The target was a DUF2185 domain-containing protein from Ruminococcus.

Target sequence: MKNTFPFADSPDVAVFTCCHITDEGEPVLYVSHDDDGYWQFLCGGHHSNEDARLVSLQYIYKLDNTVGETAELGDGQSAERSAVGEKWVVL

Starting nanobody, numbered sequentially along the chain: QLQLVESGGGLVQAGGSMRLSCAASRNIVNYVMGWHRQAPGKQRELVAKIERHLTDYADSVKGRFTISRDNTKNTVYLQMNSLKVEDTAVYYCAAKKLFRPLTYWGQGTQVTVSS

Predicted structure:
Amino acid sequence: MKNTFPFADSPDVAVFTCCHITDEGEPVLYVSHDDDGYWQFLCGGHHSNEDARLVSLQYIYKLDNTVGETAELGDGQSAERSAVGEKWVVL
Amino acid sequence: QLQLVESGGGLVQAGGSMRLSCAASRNIVNYVMGWHRQAPGKQRELVAKIERHLTDYADSVKGRFTISRDNTKNTVYLQMNSLKVEDTAVYYCAAKKLFRPLTYWGQGTQVTVSS
Repeated sequence: MKNTFPFADSPDVAVFTCCHITDEGEPVLYVSHDDDGYWQFLCGGHHSNEDARLVSLQYIYKLDNTVGETAELGDGQSAERSAVGEKWVVL
Repeated sequence: QLQLVESGGGLVQAGGSMRLSCAASRNIVNYVMGWHRQAPGKQRELVAKIERHLTDYADSVKGRFTISRDNTKNTVYLQMNSLKVEDTAVYYCAAKKLFRPLTYWGQGTQVTVSS
């Protein structure tokens, strides 16, 4: 049986996202694996602290499985795409 | 621990141009980078910031200043054109991860615009 969860992190770990995704239905267009170990899954716009939402990694993956294509990002790496279904470009 | 070192400041005539550089000690791709300035007797103010490719500027510098970044060199730039005497200040480079409270600061570089 193969592991279908692409991230090395537990599905239960807390990750950052934004209210634009959770509340307004914006797509995930930016993914960051920060050098402090946190993941961020964000829309393509500007963000302020008030936009922050904390969810499980599993929540994000169920919302959009294509974020799994970014699972190999190492500490301090990030990637963006122009739309869901487009290639991730590592920044 | 992120370290930031500004360079490029100095004395310039009004109407002139100057480019500031901020070298970071590590990869800055996941940081919001910014330039702030503080004139004598005034509070430090945001001049420009860059969040990925998205930029934002103080009204007083729009059209004259441009922030940019080169992630391969871990460096952020501030191109300052059409300088005015009121642009005289110490300019600080700043770095911050989204949704975190800590801001890393450089030690500053003096920009003096003479009439």

Every structure and outcome here was computed, and none was measured at the bench.

## Trial 1: N30H and P101E

The binder's Asn30, in CDR1, hydrogen-bonded to target Ser32 and Asp34, while its Pro101, in CDR3, had no steady partner. In the prediction, the N30H and P101E change seemed to hurt. The binder shifted, its His30 meeting target Tyr30 and Glu80 and its Val29 leaving target Leu91. The new seating probably cost more than it gained, and the starting design remained the running best.

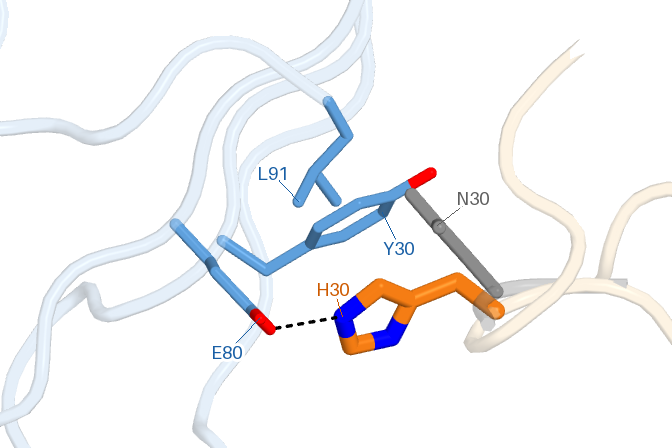
Here is N30H near target Tyr30, Glu80 and Leu91, with the old binder laid onto the new pose, the old side chain gray, the new one orange and the target blue. Each close-up shows one of several predicted models, with close polar atoms joined by dashes; the text follows the consensus of the predictions, so the two can differ.

## Trial 2: V29H, N30D and K97G

Besides Asn30, these edits replaced binder Val29, which rested on target Leu91, and binder Lys97, salt-bridged to target Asp35 and Asp36. This binder was expected to bind far less avidly than the running best. No reliable pose emerged. Adding an acid and removing a base beside the target's aspartates plausibly caused repulsion.

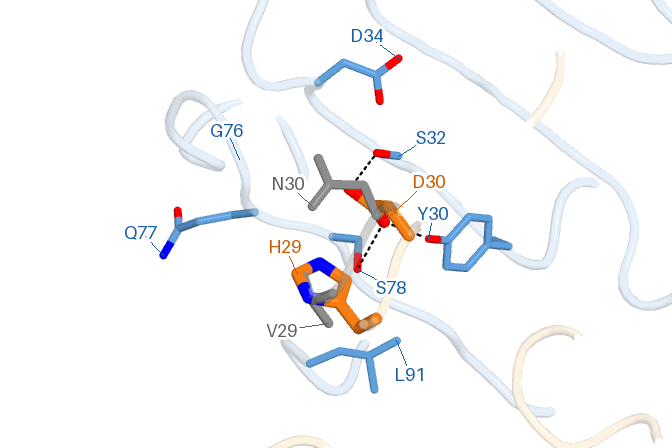
N30D and V29H appear with target Ser32, Asp34, Gly76 and Leu91.

## Trial 3: N30S, R52T and L54I

Binder Asn30 now changed along with CDR2's Arg52, which reached target Tyr30 and the Gly44 and Gly45 backbone, and CDR2's Leu54, which lay on target Gly45 and His46. Computed against the running best, the outcome was negative for binding. The new Ile54 kept leucine's contacts, but Ser30 only grazed the target and Thr52 retained just target Tyr30. The shorter side chains probably fell short of their hydrogen-bond partners.

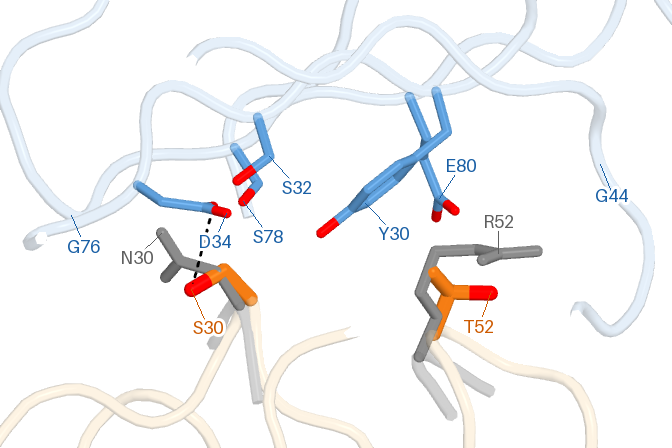
N30S and R52T are shown with target Tyr30, Ser32, Asp34 and Gly44.

## Trial 4: V29H, N30D and L54S

These edits replaced binder residues touching, in turn, target Leu91, the Asp34 region, and Gly45 with His46. The variant's predicted affinity came out behind the running best. In a shifted pose, binder Asp30 bonded to target Tyr30, while binder Ser54 had no partner and Glu51 lost its hydrogen bonds. Repulsion from target Asp34 may have redirected the new aspartate.

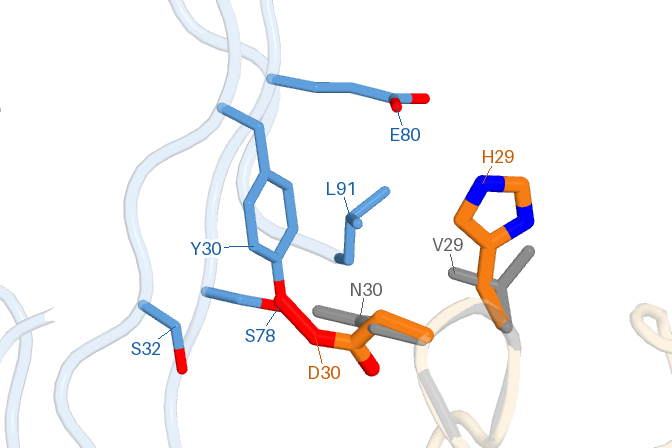
This overlay shows N30D and V29H near target Tyr30, Glu80 and Leu91.

## Trial 5: R26Y and L98F

Aromatic rings replaced binder Arg26, salt-bridged to target Asp35, and binder Leu98, which leaned on target His47. Judged against the running best, the modelled hold was looser. Phe98 spread onto target Tyr30, Gln40 and Leu42, but the salt bridge vanished, as did binder Arg100's hydrogen bond to target Gln40. Extra packing apparently did not repay the polar losses.

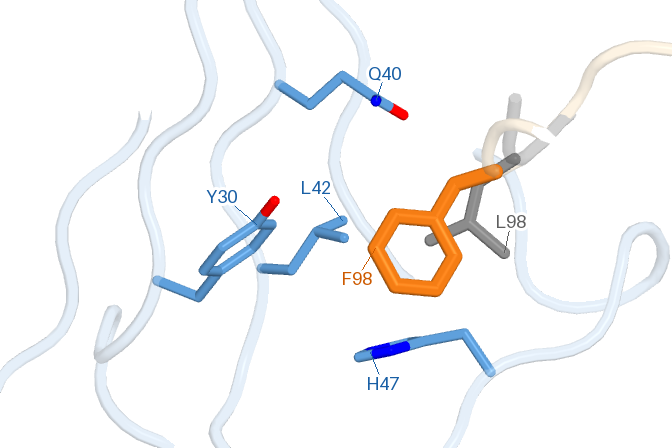
L98F sits among target Tyr30, Gln40, Leu42 and His47.

## Trial 6: R26T, N27L and R52H

In the binder, Arg26 paired with target Asp35, Asn27 brushed target Gly76, and Arg52 bonded to the target's Gly44 and Gly45. The change seemed to hurt predicted binding. Neither new CDR1 residue engaged, and binder His52 kept only target Tyr30, suggesting that histidine lacked arginine's reach.

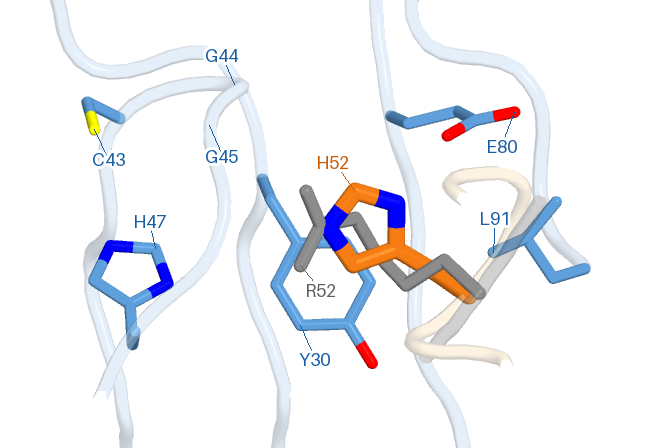
R52H is drawn with target Tyr30, Gly44, Gly45 and Glu80.

## Trial 7: N30Y and F99Y

Tyrosines replaced binder Asn30, beside target Asp34, and binder Phe99, nestled among target Phe16, Leu42, His47, Ser48 and Ala52. This binder was predicted to bind less avidly than the running best. Its Tyr99 bonded to the target's Ser48 backbone and its Tyr30 to target Glu80, but the pose moved and binder Glu51 lost hydrogen bonds. The added bulk may have displaced the loops.

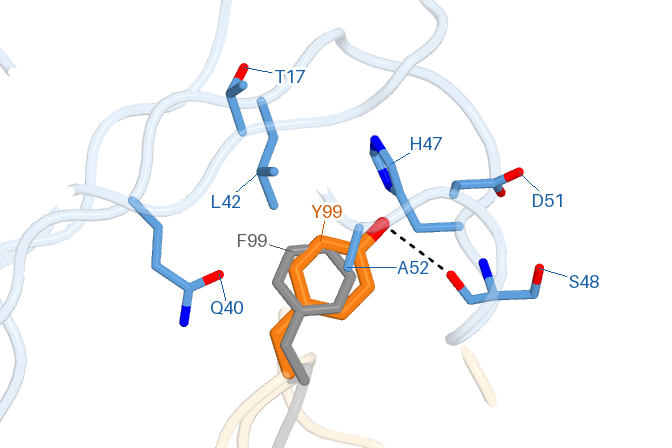
F99Y appears beside target Leu42, His47, Ser48 and Ala52.

## Trial 8: L54R and R100E

Binder Leu54 covered target Gly45 and His46, while binder Arg100 salt-bridged target Asp34 and Asp36 and met Phe16 and Gln40. Computed against the running best, the result was strongly negative for binding. The binder could not be placed with confidence. Reversing a charge beside those aspartates was the likeliest cause, though it was not tested alone.

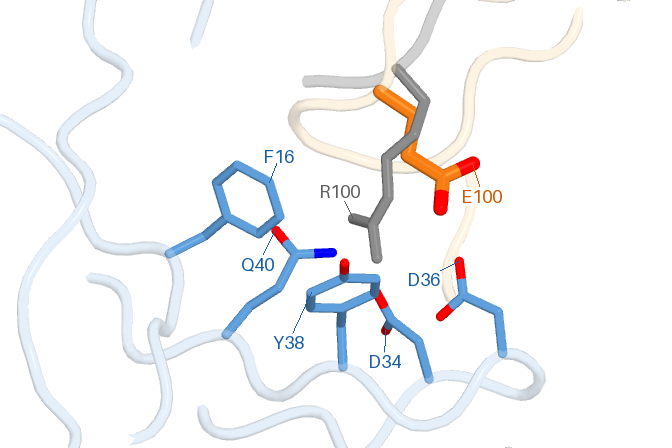
R100E is shown with target Phe16, Asp34, Asp36 and Gln40.

## Trial 9: Y31N, T55N and K97R

The binder's Tyr31 hydrogen-bonded to target Asp35, its Thr55 skimmed target His46, and its Lys97 paired with target Asp35 and Asp36. Set against the running best, predicted affinity came out behind. Binder Arg97 preserved the salt bridges and Asn55 stayed marginal, but Asn31 lost contact, which put the suspicion on removing the tyrosine.

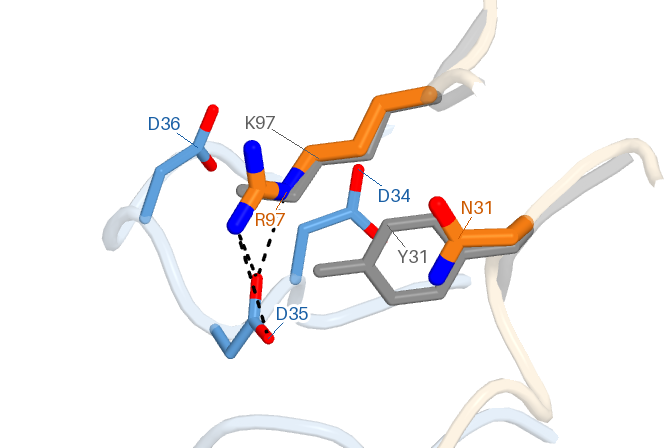
K97R and Y31N appear with target Asp34, Asp35 and Asp36.

## Trial 10: R52L, L54D and R100H

Binder Arg52 and Leu54 held the target loop around Gly45, and binder Arg100 held target Asp34 and Asp36. The variant's computed hold was far looser than that of the running best, with no trustworthy pose. Losing both arginines while adding an acid presumably suited this acidic surface poorly.

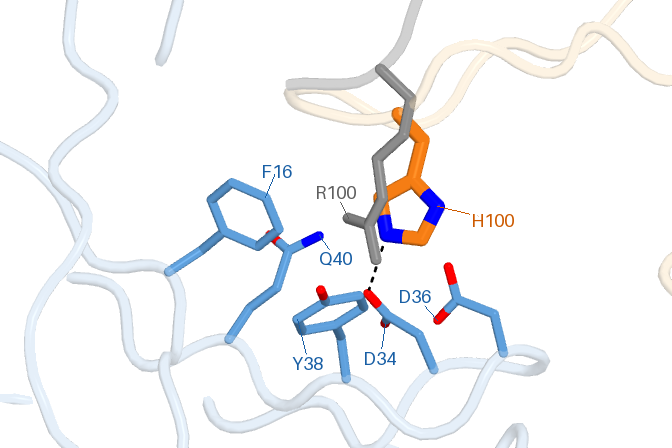
R100H is drawn near target Phe16, Asp34, Asp36 and Tyr38.

## Trial 11: R26F and L98N

These edits revisited binder Arg26, paired with target Asp35, and binder Leu98, against target His47. The change seemed to do almost nothing to predicted binding, so the starting design stayed. Binder Phe26 found no partner and Asn98 made only glancing contact, while binder Arg52 gained target Leu91 and Glu51 left target His46. Neither replaced side chain appeared indispensable.

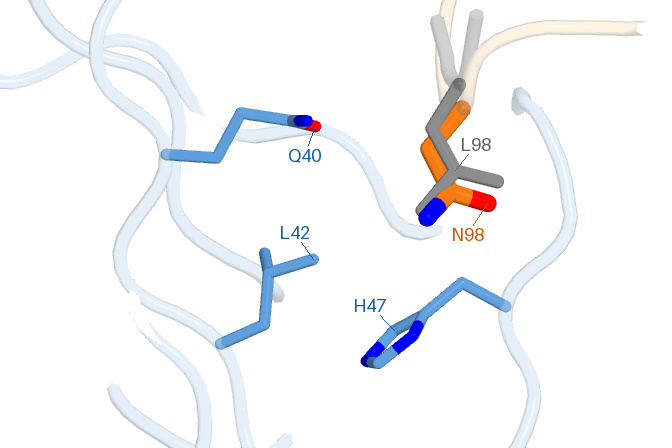
L98N lies near target Gln40, Leu42 and His47.

## Trial 12: E51R, L98R and F99L

Binder Glu51 hydrogen-bonded to target His46 and His47. Binder Leu98 also touched that His47, and Phe99 covered the target patch around Phe16 and Leu42. The edited binder was expected to bind much less avidly than the running best. Without a dependable pose, contacts could not explain why, though adding arginines together may have crowded the target's histidines.

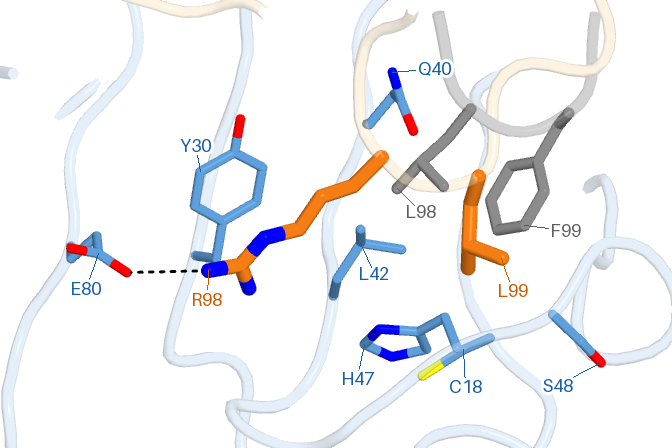
F99L and L98R are shown with target Tyr30, Gln40, Leu42 and His47.

## Trial 13: N30H, K97R and L98R

The binder's Asn30 bonded to target Ser32 and Asp34, its Lys97 to target Asp35 and Asp36, and its Leu98 touched target His47. Computed against the running best, the outcome was positive for binding, and all three edits were carried forward.

Binder His30 hydrogen-bonded to target Asp35 and Gly76, Arg97 kept the salt bridges while pressing on target Asp36, and Arg98 bonded to target Tyr30 and Gln40. This polar network apparently outweighed contacts lost by binder Glu51. Notice that each edit had earlier appeared in a losing combination, so its company mattered.

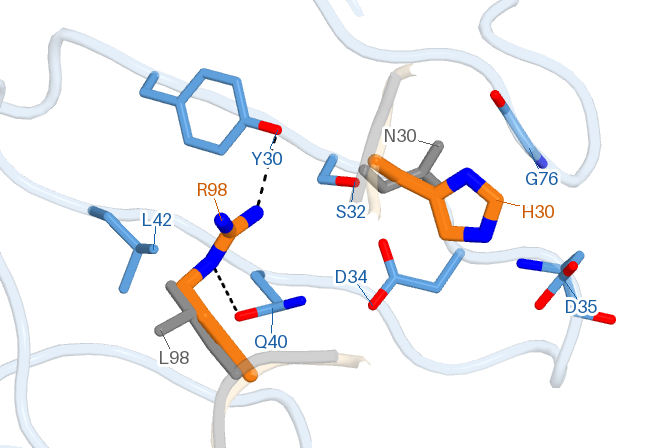
N30H and L98R appear with target Tyr30, Asp35, Gln40 and Gly76.

## Trial 14: N27F, L54T and R97K

In the new running best, Asn27 grazed target Gly76, Leu54 lay on target Gly45 and His46, and Arg97 engaged target Asp35 and Asp36. The variant's predicted affinity came out far behind, with no credible pose. Lysine had made those salt bridges before, so the bulky phenylalanine or the missing leucine may have contributed.

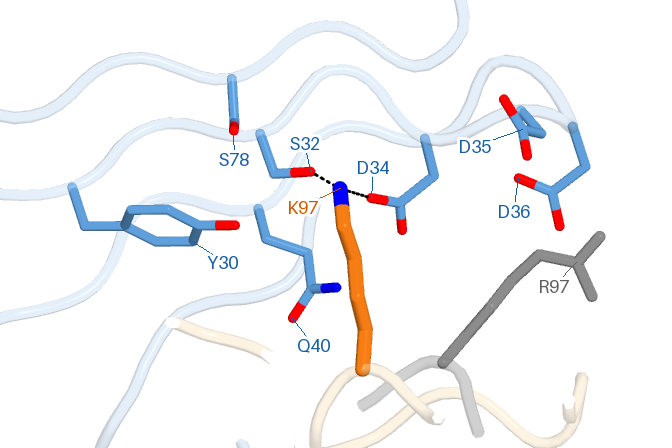
R97K is drawn beside target Asp34, Asp35 and Asp36.

## Trial 15: R98N, F99V and P101E

Within CDR3, Arg98 bonded to target Tyr30 and Gln40, Phe99 covered target Phe16, Leu42, His47 and Ala52, and Pro101 had no lasting contact. Judged against the running best, the modelled hold was firmer, and these edits were kept.

Binder Val99 reached the same patch, and both its backbone and binder Asn98 hydrogen-bonded to target Gln40. Binder Glu101 met target Asn49, while binder Lys49 and Glu51 engaged target His46. The smaller residues at 98 and 99 may have let the loops settle closer.

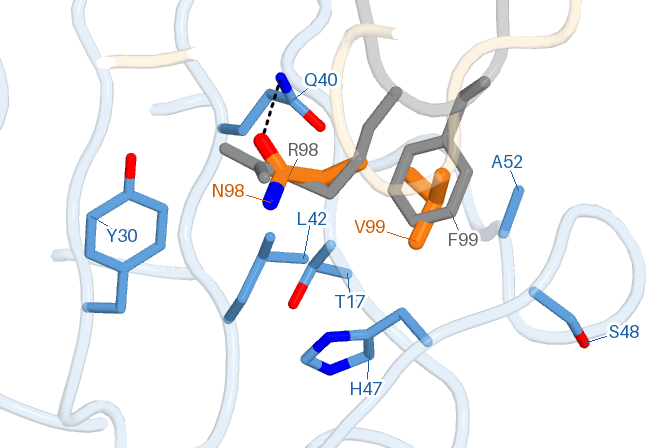
F99V and R98N sit near target Gln40, Leu42, His47 and Ala52.

## Trial 16: L102E and T103V

Further along CDR3, neither Leu102 nor Thr103 touched the target consistently. The change seemed to help predicted binding, and this variant became the running best. The new Glu102 and Val103 made no steady contact either, so the contacts left this gain unexplained.

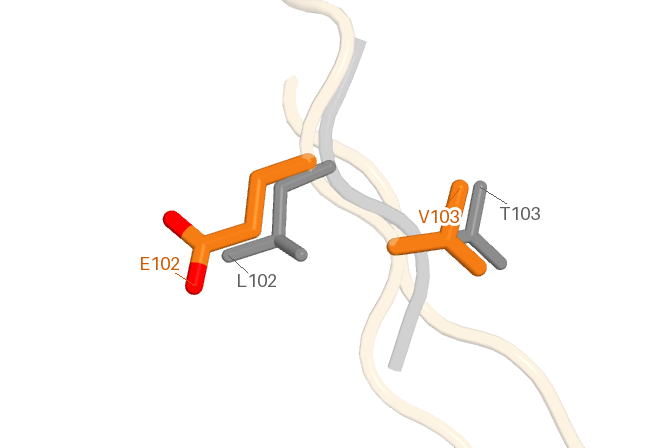
L102E and T103V are shown with no target residue close enough to draw.

## Trial 17: R26G, E51A and L54H

Binder Arg26 paired with target Asp35, while binder Glu51 and Leu54 held the target's Gly45 to His47 stretch. This binder was predicted to bind far less avidly than the running best. Its Ala51 still touched target His46 but lacked the hydrogen bonds, and its Gly26 and His54 were unengaged. The pose shifted and binder Val29 and His30 lost contacts, perhaps because CDR2 no longer anchored it.

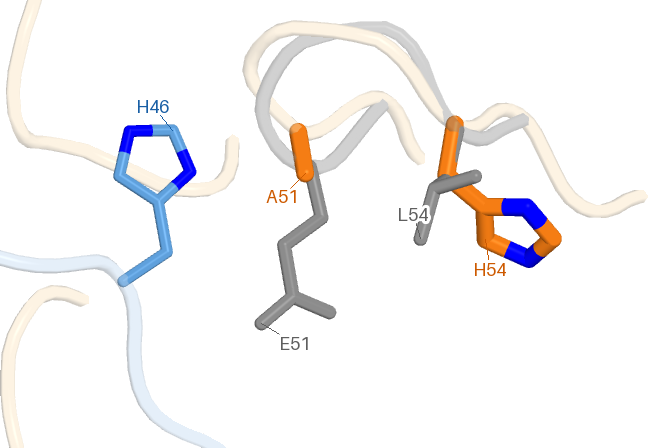
This overlay shows E51A and L54H beside target His46.

## Trial 18: H30Y, R52K and R100K

By now, binder His30 lay against target Asp34, Asp35 and Gly76, binder Arg52 salt-bridged target Glu80, and binder Arg100 bridged target Asp34 and Asp36. Against the running best, the computed outcome was sharply negative for binding, and the pose was uncertain. The lysines preserved charge, so arginine's shape, tyrosine's bulk or both probably mattered.

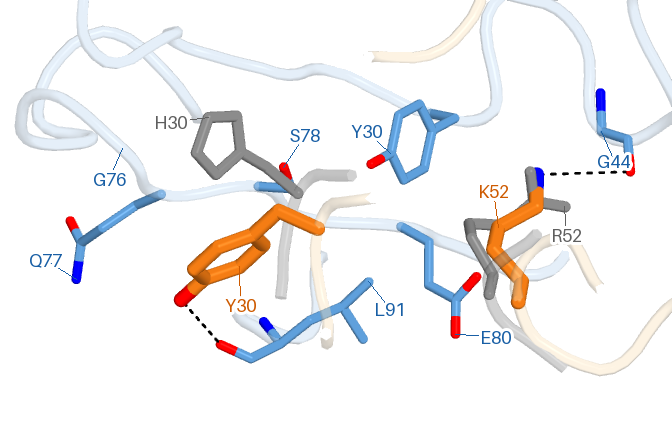
H30Y and R52K appear with target Tyr30, Gly44, Gly76 and Glu80.

## Trial 19: Y31N and R52K

Binder Tyr31 bonded to target Asp35, and binder Arg52 spanned target Tyr30, Gly44, Glu80 and Leu91. Judged against the running best, the predicted hold was much looser. Binder Asn31 disengaged, and Lys52 kept the bond to target Gly44 but traded the other partners for target His46. Charge alone seemed insufficient, although Y31N had also featured in an earlier loss.

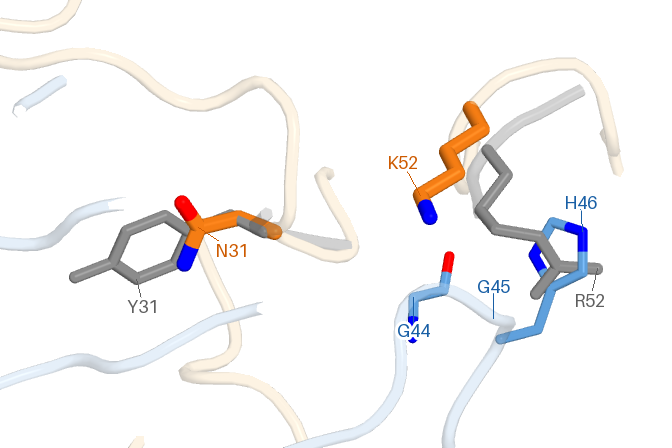
This overlay shows R52K and Y31N with target Gly44, Gly45 and His46.

## The design and its target

The overall best came from trial 16 and was predicted to bind far better than the start. It carried N30H, K97R, L98N, F99V, P101E, L102E and T103V.

Final sequence: QLQLVESGGGLVQAGGSMRLSCAASRNIVHYVMGWHRQAPGKQRELVAKIERHLTDYADSVKGRFTISRDNTKNTVYLQMNSLKVEDTAVYYCAAKRNVREEVYWGQGTQVTVSS

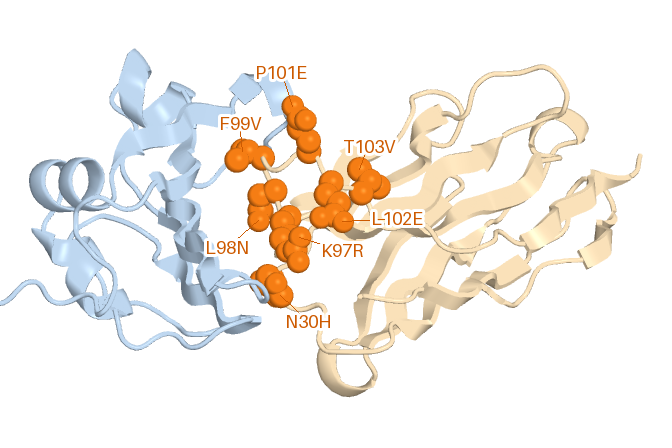
The whole final complex shows the target in pale blue, the binder in pale orange and the changed side chains as orange spheres.

So what did this target want? Edits always came in groups, so single-position lessons remained inferences. Around target Asp34 to Asp36, the predictions favored positive charge from binder Arg97 and Arg100 and hydrogen-bonding rings from binder His30 and Tyr31. Along target Gly44 to His47, they favored an acidic Glu51, a hydrophobic Leu54 and a long Arg52 in the binder, the last also reaching target Glu80. Target Gln40 suited a polar residue at binder position 98, and the target's Phe16 and Leu42 patch suited a hydrophobic one at 99, where valine sufficed. The predictions disfavored combinations that put acids opposite the target's aspartates, shortened binder Tyr31, or replaced binder Arg52 or Arg100, even with lysine.